Mutations in a minibinder against a MarR-type protein

The target was the HTH marR-type domain-containing protein from Secundilactobacillus collinoides.

Target sequence: MDISRLIRNLNIVVRTLKRQINGPMNKLGLNDSNYYMVLRVYDQPGITQEELSMDMKRERSLVTKSVNKLIKSNWIKVKNDDTDKRVLHLYPTELAREHHTELMGILRDNNETGLEMLTSTEKTMFLQLLQKITDAMDDRP

Starting binder sequence: SSLSGLSFLLAALTKIAGPLTVHYLEQKIKETGDPNDAEANRMIKEGKRDAAEAERQMRELKRRQ

Modelled complex:
Amino acid sequence: MDISRLIRNLNIVVRTLKRQINGPMNKLGLNDSNYYMVLRVYDQPGITQEELSMDMKRERSLVTKSVNKLIKSNWIKVKNDDTDKRVLHLYPTELAREHHTELMGILRDNNETGLEMLTSTEKTMFLQLLQKITDAMDDRP
Amino acid sequence: SSLSGLSFLLAALTKIAGPLTVHYLEQKIKETGDPNDAEANRMIKEGKRDAAEAERQMRELKRRQ
């Protein structure tokens, strides 16, 4: 098998799964890349924007854009630090609290797997192989 | 058993695909490609971003079990 074909096929599947997750997320005004921020702020009310940027391992300017959109859509509230006005503290809104269980459901268990073309036996084997591979990757330095 | 949903599939496949894509393109550029190839450099940058996102998603899945 040509390695470039393998990489191409993997990326096609990844893009397909991203679209499937984005379906329910888009109804909430979120997407597959920013709903994590809502969950993270929910878990740590008062997390600073700088701390969130470090947690996401993303450039600060990109995180700032995402946070601003989440503020405008009422998923996150912001407060300036009492002593340093450049420090922004982030808090969940009532919208975030109301939808927390739904967001966790998308993260943990989605009834629509995107593997309906596979038999039950094939699906089980595929998921077991993926778990085995990812566990091995976590054990390596 | 607890990691069987769409989020697991996406995170696991991205965790595999991202580093493979980066490795392949970096090797290709070093050996036969143009180091100033904007498309290849963009894909490498995106692959690294995707790998970091997949690690974040996997941490989130484990944290909430």
């Amino acid at each position: 098998m040509d390695i470039s074909r393998l990489i191409r096929n993997l990326n096609i599947v990844v893009r397909t799964l991203k679209r499937q997750i984005n379906g329910p997320m888009n109804k909430l005004g979120l997407n597959d890349s920013n709903y994590y921020m809502v969950l993270r702020v929910y878990d740590q009310p008062g997390i600073t924007q700088e701390e969130l940027s470090m947690d996401m391992k993303r450039e600060r300017s990109l995180v700032t854009k995402s946070v601003n959109k989440l503020i405008k859509s009422n998923w996150i509230k912001v407060k300036n630090d009492d002593t340093d006005k450049r420090v922004l503290h982030l808090y969940p809104t009532e919208l975030a609290r109301e939808h927390h269980t739904e967001l966790m459901g998308i993260l943990r268990d989605n009834n629509e797997t995107g593997l309906e073309m596979l038999t039950s036996t094939e699906k089980t084997m595929f998921l077991q192989l993926l778990q085995k591979i990812t566990d091995a990757m976590d054990d390596r330095p | 058993s607890s990691l069987s949903g769409l989020s697991f599939l996406l995170a696991a496949l991205t965790k595999i695909a991202g580093p493979l894509t980066v490795h392949y393109l970096e090797q290709k550029i070093k050996e036969t490609g143009d180091p100033n190839d904007a498309e290849a450099n963009r894909m490498i940058k995106e692959g690294k971003r995707d790998a970091a996102e997949a690690e974040r998603q996997m941490r989130e899945l484990k944290r909430r079990q």

All structures and binding effects here were computed, and only experiments could confirm them.

Design 1 combined L6F, L10M, E60R and R64I. Binder L6 and L10 had shared target L17 and I21, E60 had rested on target Y36, and R64 had touched target L39 and M104 while pairing with D43. The set amounted to a large predicted downgrade to binding. No reliable binding pose emerged; reshaping two interface leucines may have spoiled their fit, but no single mutation could be blamed.

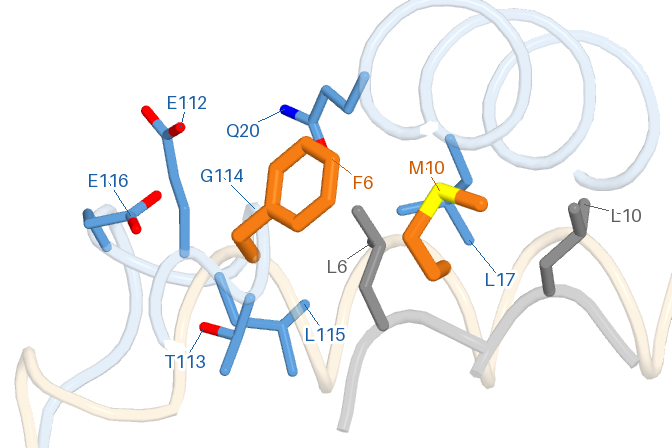
L6F and L10M overlaid on the parent pose near target L17, Q20 and T113, with old side chains gray, new ones orange and target residues blue. These views use one predicted model apiece and draw its polar contacts as dashes; a bond that most other predictions lack is treated as absent in the text.

Design 2 made A12T, T14Y, E60A and R64W. Binder A12 had touched target L130 and T14 had grazed target V14, while E60 and R64 had contacted target Y36 and L39, respectively. In predicted binding, these mutations left the binder far inferior to the parent sequence. Its placement became uncertain, possibly because the larger side chains crowded the first helix against the target.

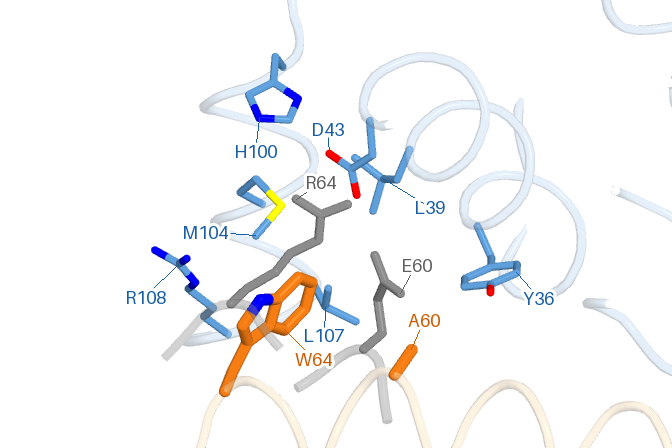
R64W and E60A overlaid on the parent pose near target Y36, L39 and M104.

Design 3 paired L10R with L13F. Binder L10 had nestled among target V14, L17, K18 and I21, and L13 had met target L130. The variant was expected to bind far more weakly than the parent sequence. It had no dependable pose, and a positive charge in a largely nonpolar patch beside target K18 was a plausible cause.

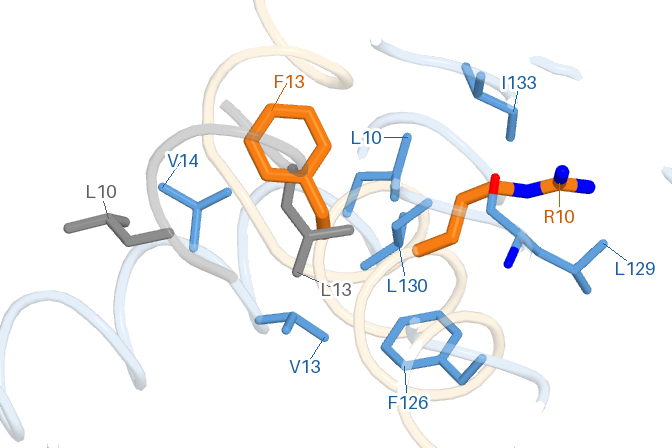
L10R and L13F overlaid on the parent pose near target V13, V14 and L130.

Design 4 introduced L9A and I16A. Binder L9 had lain against target L115, F126 and L127, and I16 against target I133. This form was modelled as gripping the target far less tightly. Its contacts could not be assigned, but two alanines probably left hydrophobic space unfilled.

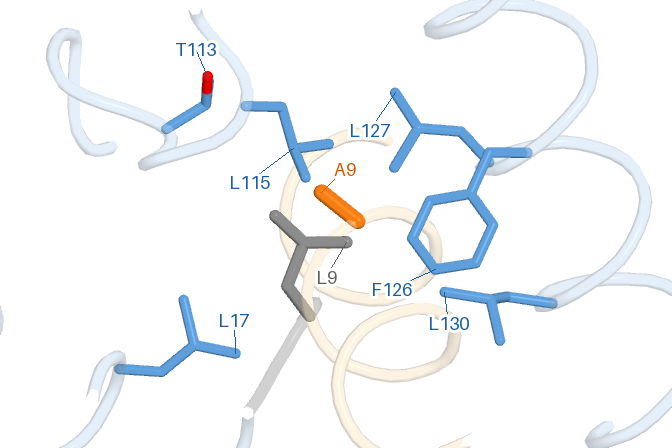
L9A overlaid on the parent pose near target L115, F126 and L127.

Design 5 placed R59L and L61E in the second helix. Binder R59 had hydrogen-bonded to the backbone of target D55, and L61 had touched target L107. The pair counted as a large downgrade to computed binding. No convincing complex formed, perhaps because leucine could not supply that hydrogen bond and glutamate brought charge to a nonpolar contact.

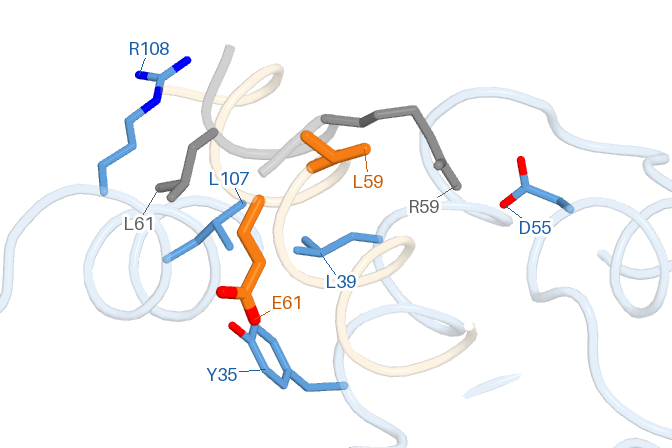
R59L and L61E overlaid on the parent pose near target D55 and L107.

Design 6 carried K15H and E60I. Binder K15 had touched target T134 and M137 and formed a salt bridge with D138, while E60 had leaned on target Y36. For binding the target, the result was predicted to be inferior to the parent sequence. Without a trustworthy pose, the cause remained unclear.

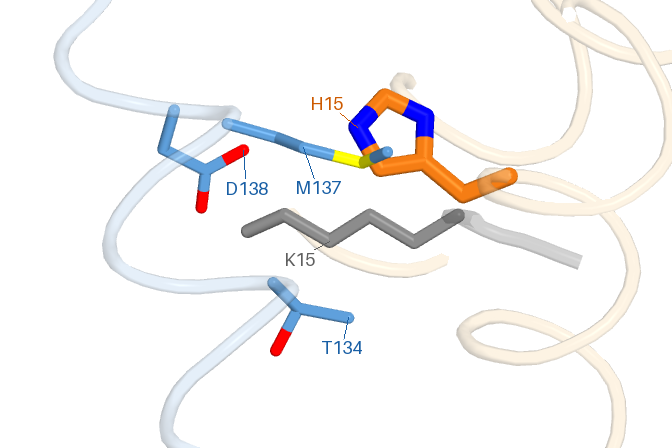
K15H beside target T134, M137 and D138.

Design 7 combined K15L and R64W. Binder K15 and R64 had formed salt bridges with target D138 and D43, respectively, alongside their packing contacts. The variant was expected to bind more strongly than the parent sequence, and replaced it. Binder W64 lay against target L39, D43, M104 and L107 and kept a backbone hydrogen bond to R108, whereas L15 only brushed target T134 and M137. Binder E53 also gained a salt bridge with target R58. The broad tryptophan ring plausibly helped, although it was not tested alone and had not rescued design 2.

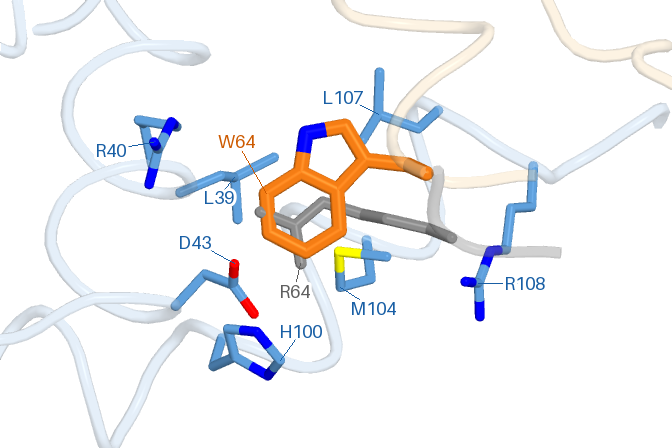
R64W among target L39, D43, M104 and L107.

Design 8 made Q57I and R63P. Binder Q57 had grazed target D32, and R63 had sat near the like-charged target R40. This form had a far looser predicted grip than the parent sequence. Its position on the target was unresolved; proline, lacking a backbone hydrogen-bond donor, may have distorted the helix just before binder W64.

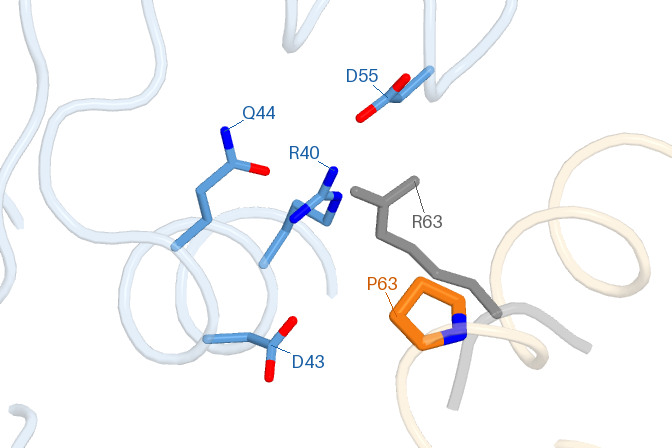
R63P near target R40, D43 and Q44.

Design 9 paired S4A with Q57E. Binder S4 had lightly touched target residues including N110 and L127, and Q57 had skimmed target D32. Together the mutations were a predicted downgrade to binding. Binder A4 remained peripheral, E57 met target Y36, and W64 lost its packing against target D43. An added negative charge near target D32 may have been unfavorable.

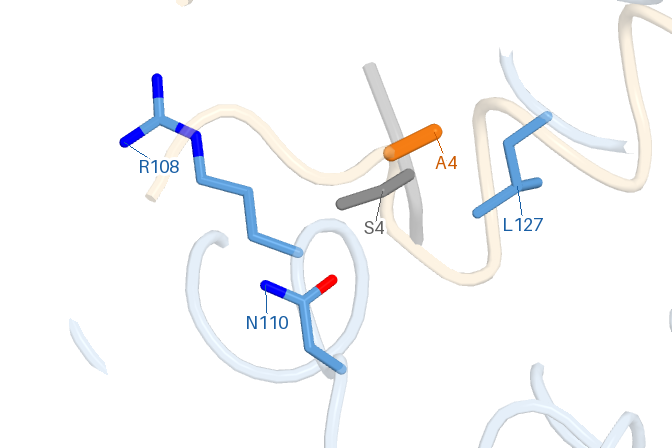
S4A near target R108, N110 and L127.

Design 10 introduced G5R and E60R. Binder G5 had brushed the target around R108 and N110, while E60 had touched target Y36 near the acidic D55. In computed binding, the pair made the binder far inferior to the parent sequence. No pose was reliable. The arginines may have been too bulky, or been repelled by target R108 and R40.

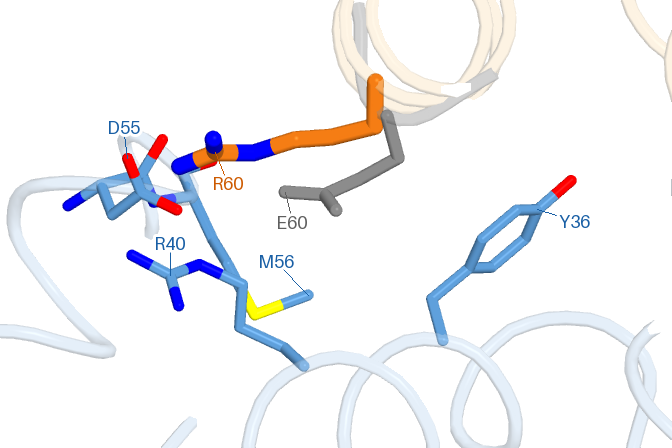
E60R overlaid on the parent pose near target Y36, R40 and D55.

Design 11 carried L20F and R56E. Binder L20 had contacted target I7, and R56 had lain on target M56 close to R58. The variant was expected to show weaker binding than the parent sequence. Both new side chains kept the same packing partners and a like-charge pairing disappeared, so the contacts did not explain the decline.

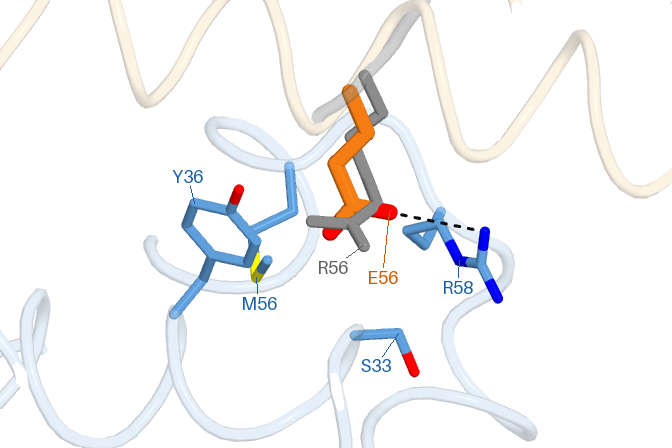
R56E near target Y36, M56 and R58.

Design 12 combined P19E and E60D. Binder P19 had made no lasting target contact, and E60 had rested on target Y36 near D55. This form gripped the target more tightly in the prediction and became the parent sequence. Binder E19 found no steady partner and D60 only grazed target Y36 and R40, but binder L6 gained a backbone hydrogen bond with target D109. Removing a helical proline may have let the first helix settle, or the shorter acid may have eased repulsion from target D55.

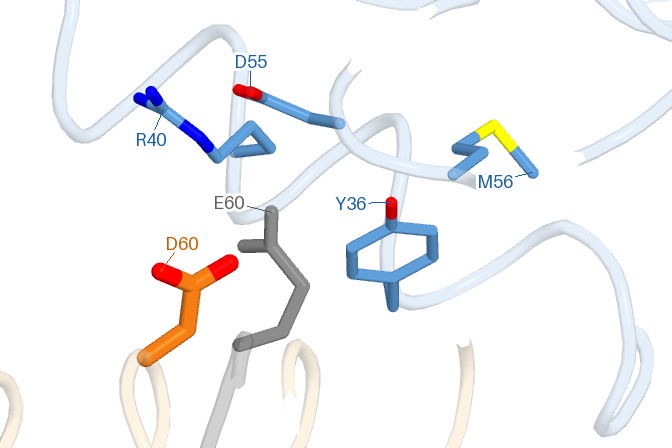
E60D near target Y36, R40 and D55.

Design 13 made Q57I and Q65F. Binder Q57 had by then come to rest on target Y36, while Q65 had scarcely reached target R108. The pair amounted to a predicted upgrade to binding and was carried forward. Binder I57 stayed on target Y36, F65 covered target M104, L107 and R108, and R56 gained a salt bridge with target D55. Added nonpolar packing was a likely reason. The result also cast suspicion on R63P in design 8.

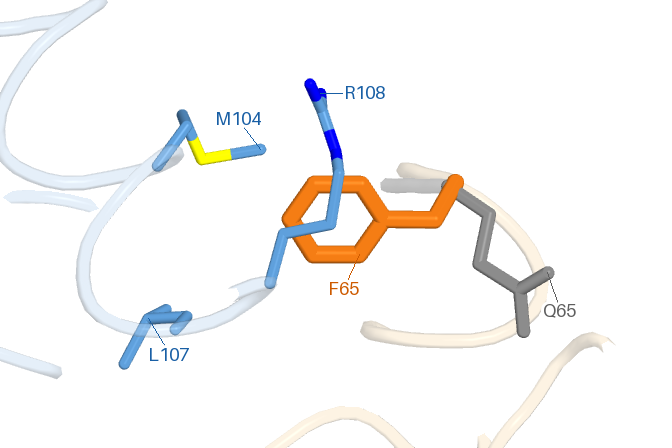
Q65F beside target M104, L107 and R108.

Design 14 introduced L13Y, Y24F, R49A and F65I. Binder L13 had touched target V13 and L130; Y24, target I3, S4 and I7; and F65, target M104, L107 and R108. Binder R49 had formed a salt bridge with target E59. In modelled binding, the set was inferior to the parent sequence. Binder F24 kept its partners, but Y13 shifted from target L130 toward L10, L17 and F126, A49 lacked the salt bridge, and I65 reached only target R108. Any of those losses could have contributed.

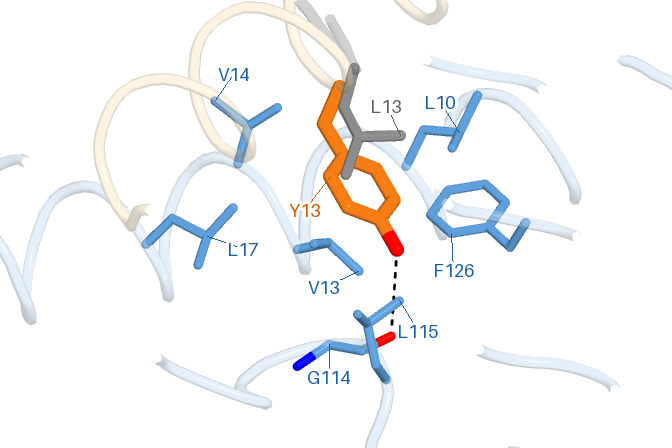
L13Y among target L10, V13, L17 and F126.

Design 15 combined L15K, G18A, D60E and F65Q. Binder L15 had touched target M137, G18 had lacked a steady partner, D60 had hydrogen-bonded to target Y36, and F65 had covered the patch around target M104. The variant was expected to bind more weakly than the parent sequence. Binder K15 regained its salt bridge with target D138, but Q65 made no lasting contact, and E60 lost the hydrogen bond and approached target D43 and D55. Repulsion and lost packing probably outweighed the bridge.

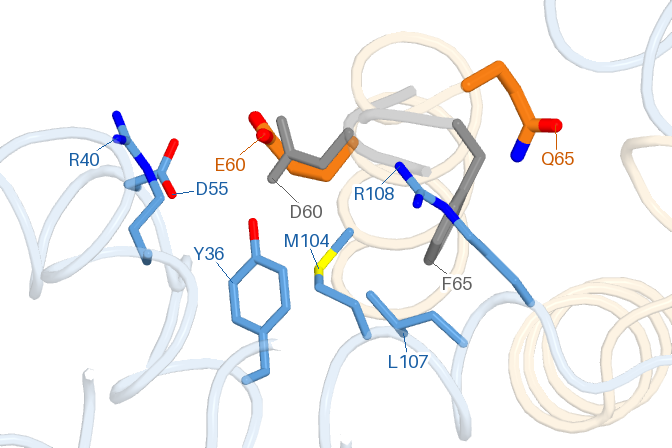
D60E and F65Q with target Y36, D55, M104 and L107.

Design 16 made only L15K and G18A, where binder L15 had met target M137 and G18 had held no steady contact. This form was predicted to grip about as tightly as the parent sequence, which was retained. Binder K15 again paired with target D138, to no evident net benefit. The comparison pointed to D60E, F65Q or both as the liability in design 15.

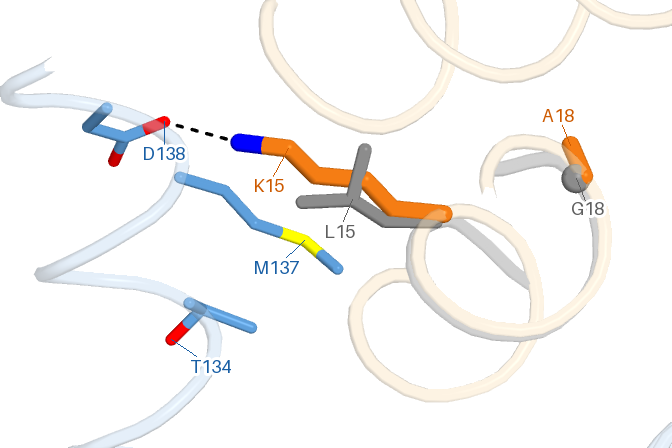
L15K and G18A with target T134, M137 and D138.

Design 17 carried S4D, L13I, E53Y and E55K. Binder S4 had grazed target N110, L13 had touched target V13 and L130, E53 had paired with target R58, and E55 had faced the like-charged target D138. The set was a computed upgrade to binding and became the parent sequence. Binder D4 hydrogen-bonded to target N110, I13 met target L10, V14 and L130, and Y53 spread over target Y36, M56 and K57. Binder K55 touched target D138 and hydrogen-bonded to the backbone of target M137. Broader packing and better charge matching may both have helped, though no mutation was isolated.

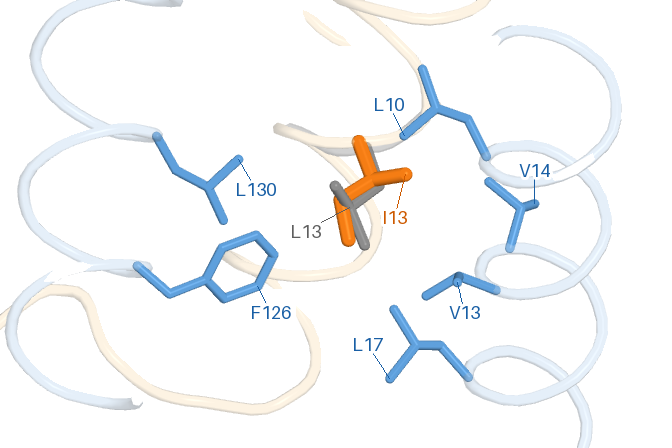
L13I among target L10, V14 and L130.

Design 18 paired A12H with F65D. Binder A12 had touched target L130, and F65 had lain on target M104, L107 and R108. In predicted binding, the pair left the binder roughly on par with the parent sequence, and it was not adopted. Binder D65 only brushed target R108, but H12 added target T134, and the backbones of binder G5 and W64 gained hydrogen bonds to target N110 and R108. These gains may have offset the lost ring, or the ring may have mattered little.

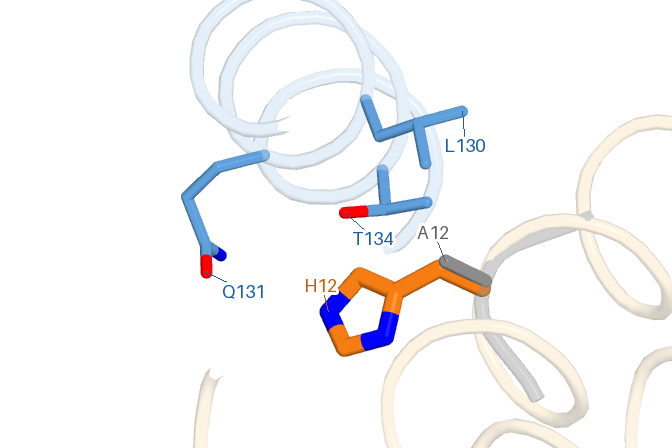
A12H beside target L130, Q131 and T134.

Design 17 was the best overall, with a confidently modelled interface and far better predicted binding than the start. It carried S4D, L13I, K15L, P19E, E53Y, E55K, Q57I, E60D, R64W and Q65F.

Final binder sequence: SSLDGLSFLLAAITLIAGELTVHYLEQKIKETGDPNDAEANRMIKEGKRDAAYAKRIMRDLKRWF

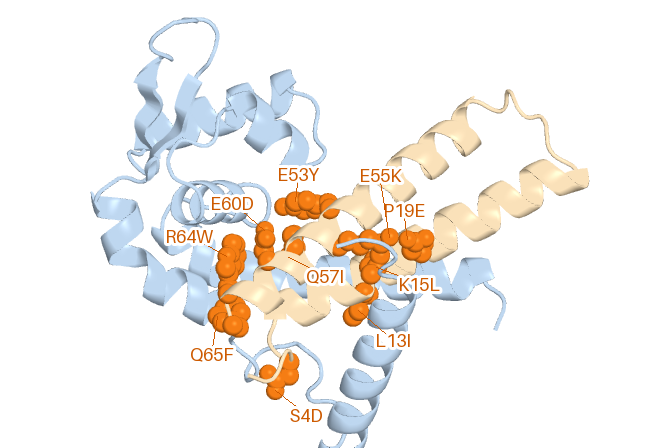
The final complex, with the target pale blue, the binder pale orange and side chains that differ from the start as orange spheres.

On the binder's first helix, the predictions favored an aliphatic face: L6 and L10 against target I21 and its neighbors, L9 against target L115 and L127, I13 against target V14 and L130, and I16 against target I133 and M137. Binder L20 and Y24 extended that face to target I7. Designs that shrank, charged or added rings to the aliphatic positions fared worse, always with more than one mutation present. Binder position 15 appeared to accept leucine or lysine.

On the second helix and tail, the predictions favored aromatic or hydrophobic side chains, with Y53 and I57 on target Y36 and W64 and F65 around target M104, although F65 was replaceable in one combination. The preferred polar residues were a short acid at binder position 60 for target Y36, lysine at 55 near target D138, and aspartate at 4 in the opening loop for target N110. The predictions disfavored combinations containing arginine at binder position 5 or 60, glutamate at 56, 57 or 61, or proline at 63. Because every design changed several residues, these preferences were firmer for the combinations than for any single position.